# Mutating a minibinder against Reinekea protoporphyrinogen IX dehydrogenase

The starting design is a 64-residue, three-helix minibinder, modelled against helices and neighbouring loops of protoporphyrinogen IX dehydrogenase [quinone] from Reinekea. All structures and binding outcomes here are computed, not measured.

Target: MKSLIFYATTDGHTKKVAEAIARDWVGEVEVHPFEAFESFVGATDVDTVVIGASIRYGHFNRSVQQVISQYTDWLNDIQSAFFCVNLTARKPGKDDPANSPYVQKFLRATGWMPDQLAIFAGRLAYPQYRFVDKQMIRFIMKITGGCADGKSTIEYTNWGEVKRFSKTISGLNPSHYRPKSVMTQGADLQVS

Starting design: MTYDEALDDVLDALNAYARGEPVTKEQVRAKYKVLKAAKEAEGRTDVDLQENDEPLDGFLDEIF

Predicted starting complex, target first:
């Protein structure tokens, strides 16, 4: 059985993170663009599904949210993980999923309950941006205390955390997987 | 309004503008003023907002 990593990327950095996760993965894994996700839904030879998506202007791509929403029954029945890439995660404490209303809102809207969740800092790459996007990103970086020079390329990603995420997910045993819903903690094991 | 809520309002406006919705410079400036006020009210030191709005107006002029 194999694991699958899907990425939805705007500037290629989420793909780079997905590839790094695959490089450190324990076991058989494939990396695919999210556009291929639907062709794998319902597959019986899949151990784990990882989905990674980037945020721009505080939002995930709407089509990614819609597709995930359609297939949450499958995603919630298998071992799964989600990672988000955004520039805000460069700031202390902003890489904690408990502190991200955007990630929580996104998952709530889809109904997906991944077993593992991470937020990684992305890459600021002004030379790659269209003119208007560049100015909007400069504005956002200015108001959030980042680099607003319109010229730099800065990679904020903590690759050690990416590796740790990969090892954590791929080290789980899918043959012992239980549904994400709250399990009865043995309270119903009475034998009287 | 909390700082995080005010920041979300600014980002939502920029997202709407990026999608082609009719968002004005004045609307974004108003949301930024709320954000600046929320930063001060919460005593946040983890965010460097400029005390004077002139440089930010320059950014907005380039967007709008």
């Amino acid at each position: 059985m194999k694991s699958l990593i899907f990425y939805a990327t705007t500037d290629g950095h989420t793909k780079k993170v997905a590839e790094a996760i695959a490089r450190d993965w324990v076991g058989e894994v494939e990396v695919h663009p999210f556009e291929a996700f639907e062709s794998f839904v319902g597959a019986t030879d899949v151990d784990t599904v990882v989905i990674g998506a980037s945020i721009r202007y505080g939002h995930f791509n709407r089509s990614v949210q819609q597709v995930i929403s359609q297939y949450t029954d499958w995603l919630n029945d298998i071992q799964s993980a989600f990672f988000c890439v955004n520039l805000t995660a460069r700031k202390p404490g902003k890489d904690d999923p408990a502190n991200s209303p955007y990630v929580q809102k996104f998952l709530r809207a889809t109904g997906w309950m991944p077993d593992q969740l991470a937020i990684f800092a992305g890459r600021l790459a002004y030379p790659q941006y269209r003119f208007v996007d560049k100015q909007m990103i400069r504005f956002i970086m200015k108001i959030t205390g980042g680099c607003a020079d319109g010229k730099s390329t800065i990679e904020y990603t903590n690759w050690g955390e990416v590796k740790r995420f990969s090892k954590t997910i791929s080290g789980l045993n899918p043959s012992h997987y239980r549904p994400k819903s709250v399990m009865t903690q043995g309270a119903d094991l009475q034998v009287s | 309004m909390t700082y995080d809520e005010a920041l979300d309002d600014v980002l939502d406006a920029l997202n709407a503008y990026a999608r082609g919705e009719p968002v004005t410079k004045e609307q974004v400036r108003a949301k930024y003023k709320v954000l600046k006020a929320a930063k001060e009210a919460e005593g946040r030191t983890d965010v460097d907002l400029q005390e004077n709005d002139e440089p930010l107006d320059g950014f907005l002029d380039e967007i709008f």

The binder's helices gather around a hydrophobic patch formed by target Met136, Phe139, Ile140 and Ile143. Helix 1 also reaches target Tyr57, His59, Lys94 and Tyr102. Each round mutates the parent, the best design so far.

## Round 1: Asp8→Asn/Gln50→Pro

Asp8 in helix 1 hydrogen-bonds to target Tyr102, and loop residue Gln50 rests against target Lys142. The pair's predicted effect is to weaken binding. The variant cannot be placed reliably, so the lost charge and proline's rigid backbone are only possible causes.

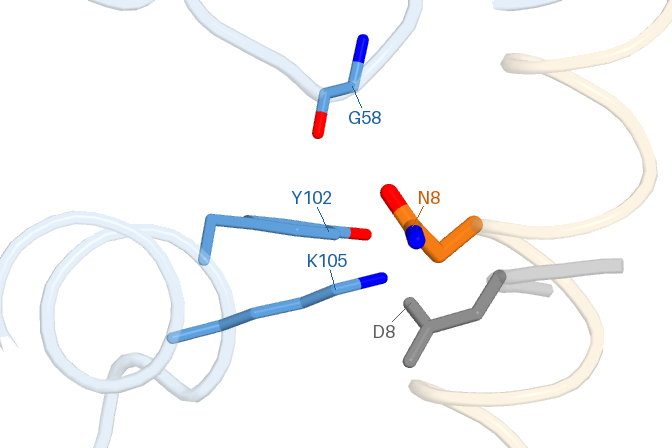
Asp8→Asn beside target Gly58, Tyr102 and Lys105, with the old side chain gray, the new one orange and target residues blue. In every panel, a dashed line is a polar contact in that particular model; the text counts only contacts that most of the models share.

## Round 2: Lys33→Tyr/Gln50→Ala

Lys33 in helix 2 has no lasting target contact, while Gln50 meets target Lys142. Judged against the parent, these mutations confer diminished predicted binding. Placement is again uncertain. Both rounds remove Gln50, which suggests it matters, though neither isolates it.

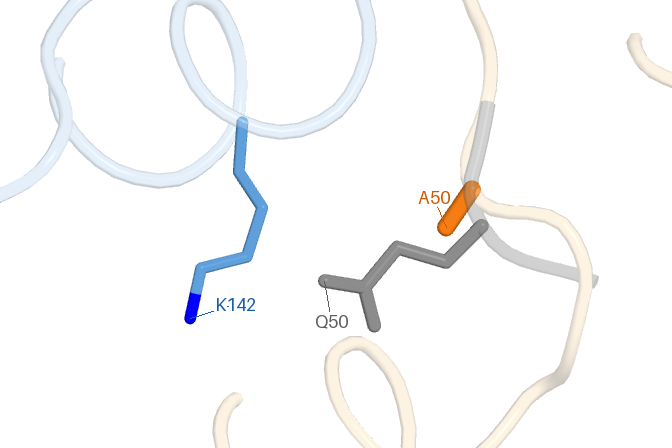
Gln50→Ala beside target Lys142.

## Round 3: Leu7→Phe/Leu56→Phe

Leu7 in helix 1 lies against target Ile143 and Thr144, and Leu56 in helix 3 against target Phe139. If both become phenylalanine, binding is expected to go down. No dependable complex emerges; the rings may be too bulky where leucine fits.

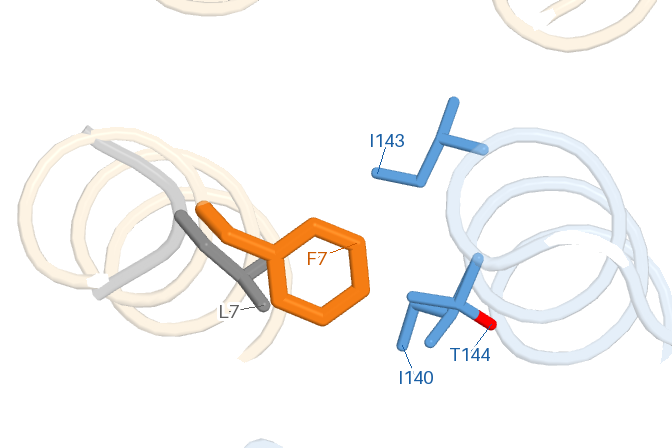
Leu7→Phe, overlaid on the parent's pose, with target Ile140, Ile143 and Thr144.

## Round 4: Phe59→Trp/Glu62→Asp

In helix 3, Phe59 contacts target Arg138, Phe139 and Lys142, while Glu62 touches target Gln135 and forms a salt bridge with Arg138. With these mutations, the modelled association seems to improve, and the variant becomes the parent.

Trp59 keeps the old ring's contacts and adds target Ala148. The shorter Asp62 still meets Gln135 but loses the salt bridge. The broader indole surface may outweigh that loss, although neither mutation is tested alone.

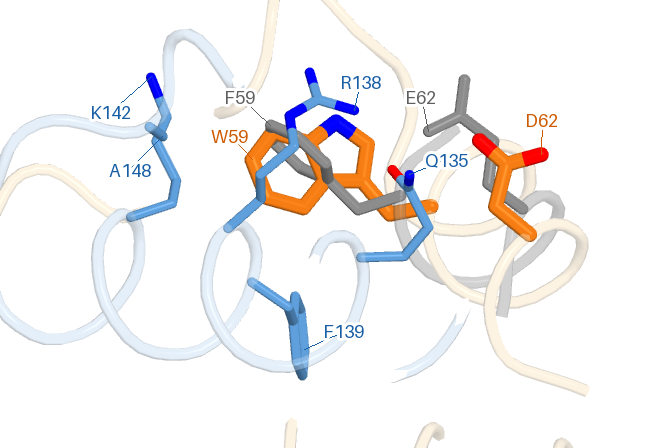
Phe59→Trp/Glu62→Asp with target Gln135, Arg138, Phe139, Lys142 and Ala148.

## Round 5: Asp8→Tyr/Asn15→Glu

In helix 1, Asp8 hydrogen-bonds to target Tyr102, and Asn15 sits against target Tyr57 and His59. What the pair does to predicted binding is weaken it.

Tyr8 contacts target Pro101 and Tyr102, with a backbone hydrogen bond to the latter. Glu15 keeps both neighbours, and binder Asp4 gains a salt bridge to target Lys94. These contacts do not explain the decline.

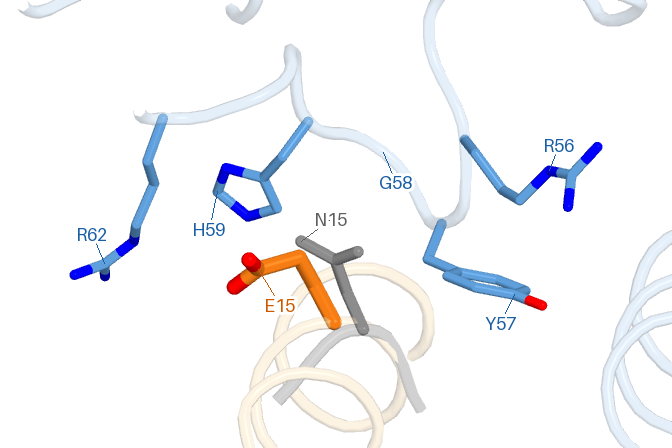
Asn15→Glu near target Tyr57, His59 and Arg62.

## Round 6: Asn15→Thr/Asp48→Ile

Asn15 adjoins target Tyr57 and His59, while loop residue Asp48 grazes target Lys142. Relative to the parent, the pair confers greatly diminished binding in the prediction. The binder finds no reliable position. Branching near the backbone may suit neither site, and threonine may not reach the target's rings.

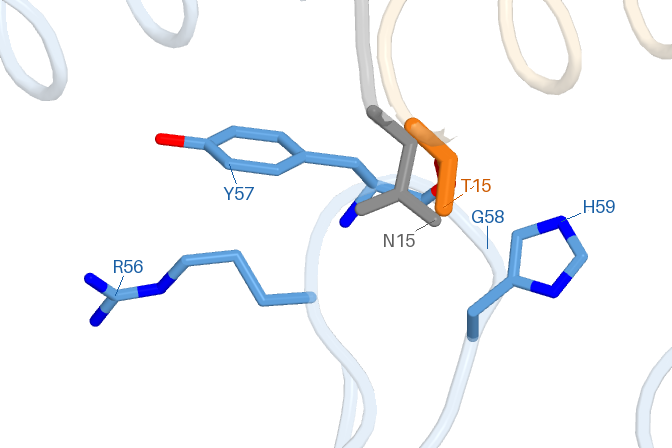
Asn15→Thr beside target Arg56, Tyr57, Gly58 and His59.

## Round 7: Asp12→Val/Leu14→Ile

In this parent's helix 1, Asp12 has no persistent partner, and Leu14 nestles against target Phe139 and Ile140. If these mutations are applied, computed binding goes down sharply. The new contacts cannot be trusted, but two β-branched residues could strain the helix or disturb its hydrophobic fit.

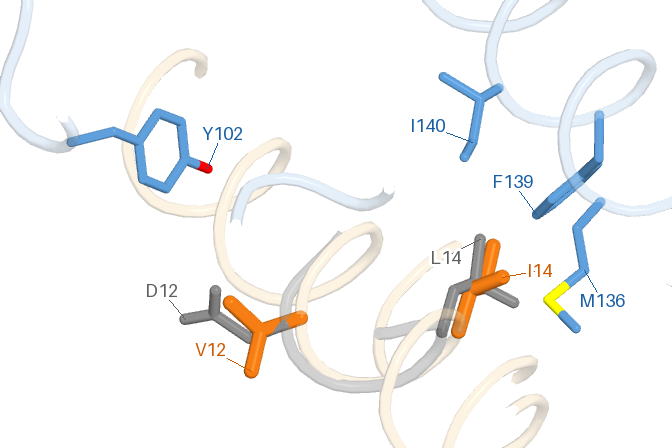
Asp12→Val/Leu14→Ile, overlaid on the parent's pose, with target Tyr102, Met136, Phe139 and Ile140.

## Round 8: Leu60→Met/Asp62→Leu

In helix 3, Leu60 contacts target Phe139, and Asp62 target Gln135. With this pair, the predicted association seems to hold, and the parent is retained.

Met60 keeps its partner, Leu62 adds target Phe131, and binder Val10 picks up target Ile143. Both mutated positions appear somewhat tolerant, though the extra hydrophobic contact brings no evident gain.

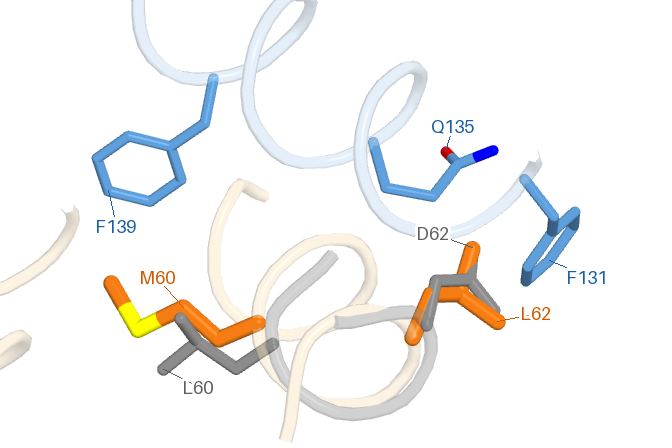
Leu60→Met/Asp62→Leu with target Phe131, Gln135 and Phe139.

## Round 9: Asn15→Arg/Arg19→Gln

Asn15 touches target Tyr57 and His59, while Arg19, a turn along helix 1, lies near the likewise positive target Arg62. The computed effect of the pair is weaker binding.

Arg15 keeps only Tyr57, and Gln19 brushes all three target residues. Losing the His59 contact, or adding a positive charge there, may cancel any relief from repulsion.

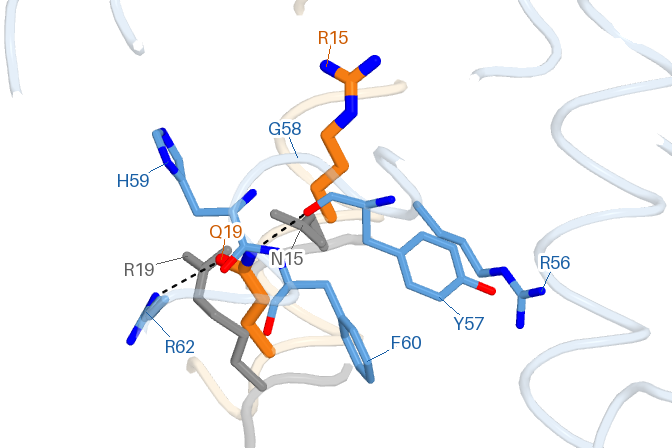
Asn15→Arg/Arg19→Gln near target Tyr57, His59 and Arg62.

## Round 10: Asp48→Pro/Ile63→Leu

Asp48 skims target Lys142, and Ile63 in helix 3 covers target Gln135, Met136 and Phe139. Compared with the parent, these mutations confer reduced predicted binding.

Pro48 just reaches target Gly145, and Leu63 loses Phe139, although binder Asp62 gains a salt bridge to target Arg138. Poorer coverage of the patch or a stiffer loop could be responsible.

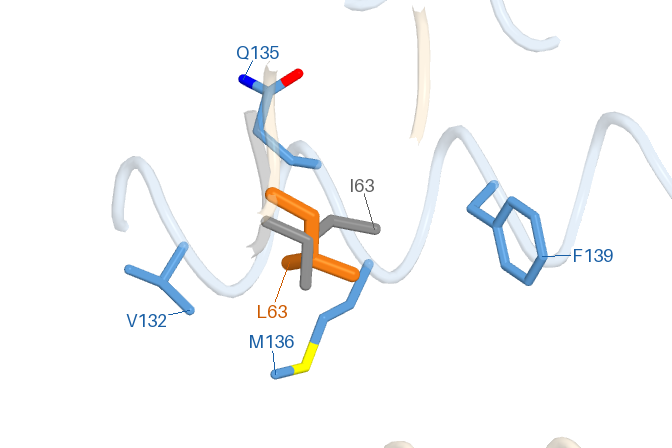
Ile63→Leu with target Val132, Gln135, Met136 and Phe139.

## Round 11: Leu49→Lys/Glu51→Met

In the binder's loop, Leu49 leans on target Ile143, while Glu51 has no stable target contact. If both are mutated, binding is expected to fall.

Lys49 lets go of the target and Met51 only grazes target Lys142, though the Asp62 bridge to target Arg138 appears again. Trading a hydrophobic contact for a charged side chain is the likely cost.

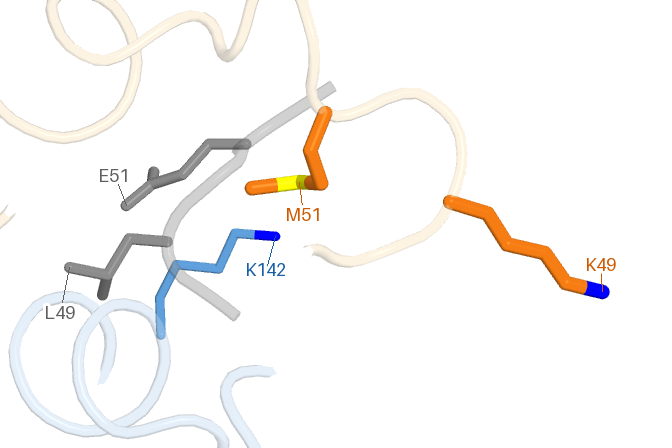
Leu49→Lys/Glu51→Met near target Lys142, with the parent overlaid on the new pose.

## Round 12: Arg19→Ser/Tyr32→Trp

Arg19 sits near target Arg62, and Tyr32 in helix 2 contacts target Ile143. With these mutations, the modelled association seems to deteriorate.

Ser19 makes no lasting contact, while Trp32 spans target Phe139 and Ile143. The contacts offer no clear cause; serine's low helix propensity or tryptophan's bulk might contribute.

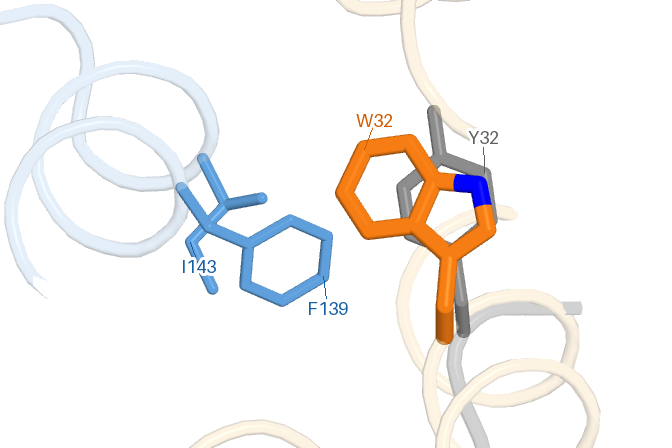
Tyr32→Trp with target Phe139 and Ile143.

## Round 13: Arg19→Gln/Lys39→Ala

Arg19 faces the like charge of target Arg62, and Lys39 in helix 2 has no regular target partner. What the pair does to predicted binding is strengthen it, and both mutations are carried forward.

Gln19 lightly touches Arg62, and Ala39 stays off the interface. Elsewhere, binder Asp4 and Asp46 gain salt bridges to target Lys94 and Lys91, respectively, and binder Val10 meets target Ile143. Shedding two positive charges plausibly suits a site bordered by lysines and arginines.

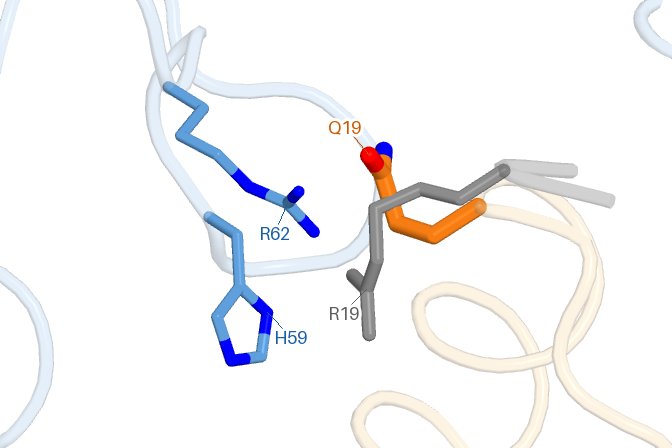
Arg19→Gln with target His59 and Arg62.

## Round 14: Asn15→Gln/Leu35→Val

Asn15 contacts target Tyr57 and His59, now hydrogen-bonding to the latter, and Leu35 in helix 2 rests on target Ile143. Judged against the new parent, the pair confers diminished computed binding.

Gln15 preserves those interactions, but Val35 scarcely reaches Ile143. The shorter hydrophobic side chain is a plausible cause, though glutamine may also carry a cost.

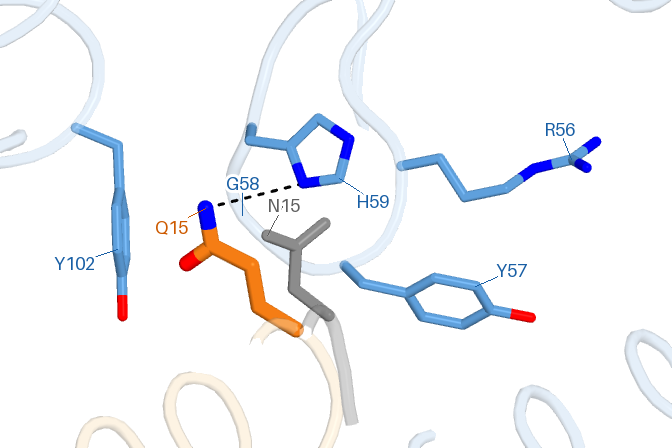
Asn15→Gln near target Tyr57, His59 and Tyr102.

## Round 15: Lys33→Tyr/Ala41→Arg

Neither Lys33 nor Ala41, both in helix 2, consistently touches the target. If these mutations are applied, predicted binding goes up greatly, and the variant becomes the parent.

Neither new residue engages the target steadily, so direct contacts do not explain the gain; an effect on the binder's own fold is possible. Tyr33 also appears in round 2, suggesting that the decline there reflects Gln50→Ala or the different parent.

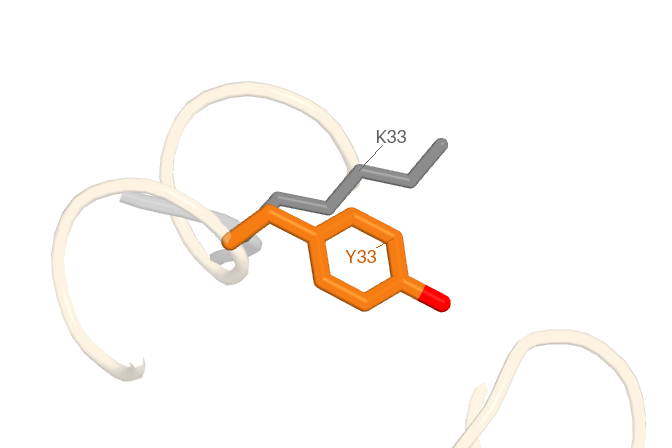
Lys33→Tyr, with no target residue close enough to draw.

## The resulting design

The best design overall comes from round 15 and is predicted to bind far better than the start. It carries Arg19→Gln/Lys33→Tyr/Lys39→Ala/Ala41→Arg/Phe59→Trp/Glu62→Asp.

Final design: MTYDEALDDVLDALNAYAQGEPVTKEQVRAKYYVLKAAAEREGRTDVDLQENDEPLDGWLDDIF

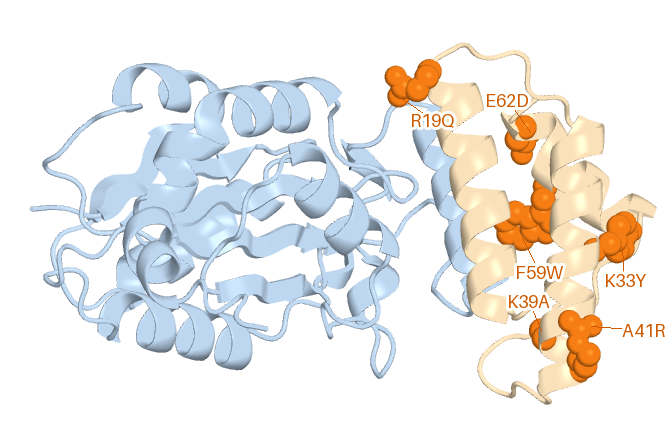
The final complex, with the target pale blue, the binder pale orange and side chains that differ from the start as orange spheres.

## What the predictions favor

The predictions favor close hydrophobic coverage of target Met136, Phe139, Ile140 and Ile143. Binder Leu7, Leu11, Leu14, Tyr32, Leu35, Leu49, Leu56, Leu60 and Ile63 supply most of it, while a large aromatic at binder position 59 extends to target Ala148. Methionine at binder position 60 and leucine at 62 are tolerated together.

Around the patch, the favored design pairs acidic Asp4 and Asp46 with target lysines, and uses Asp8 and Asp12 for hydrogen bonds around target Tyr102 and His59. It has neutral glutamine at position 19 and keeps Asn15, whose tested replacements all occur in variants with weaker predicted binding.

Because mutations come in pairs, individual effects remain inferences. The predictions argue against phenylalanines at binder positions 7 and 56, β-branched residues at 12, 14 and 15, a shorter side chain at 35, a charge at 49, and replacing Gln50.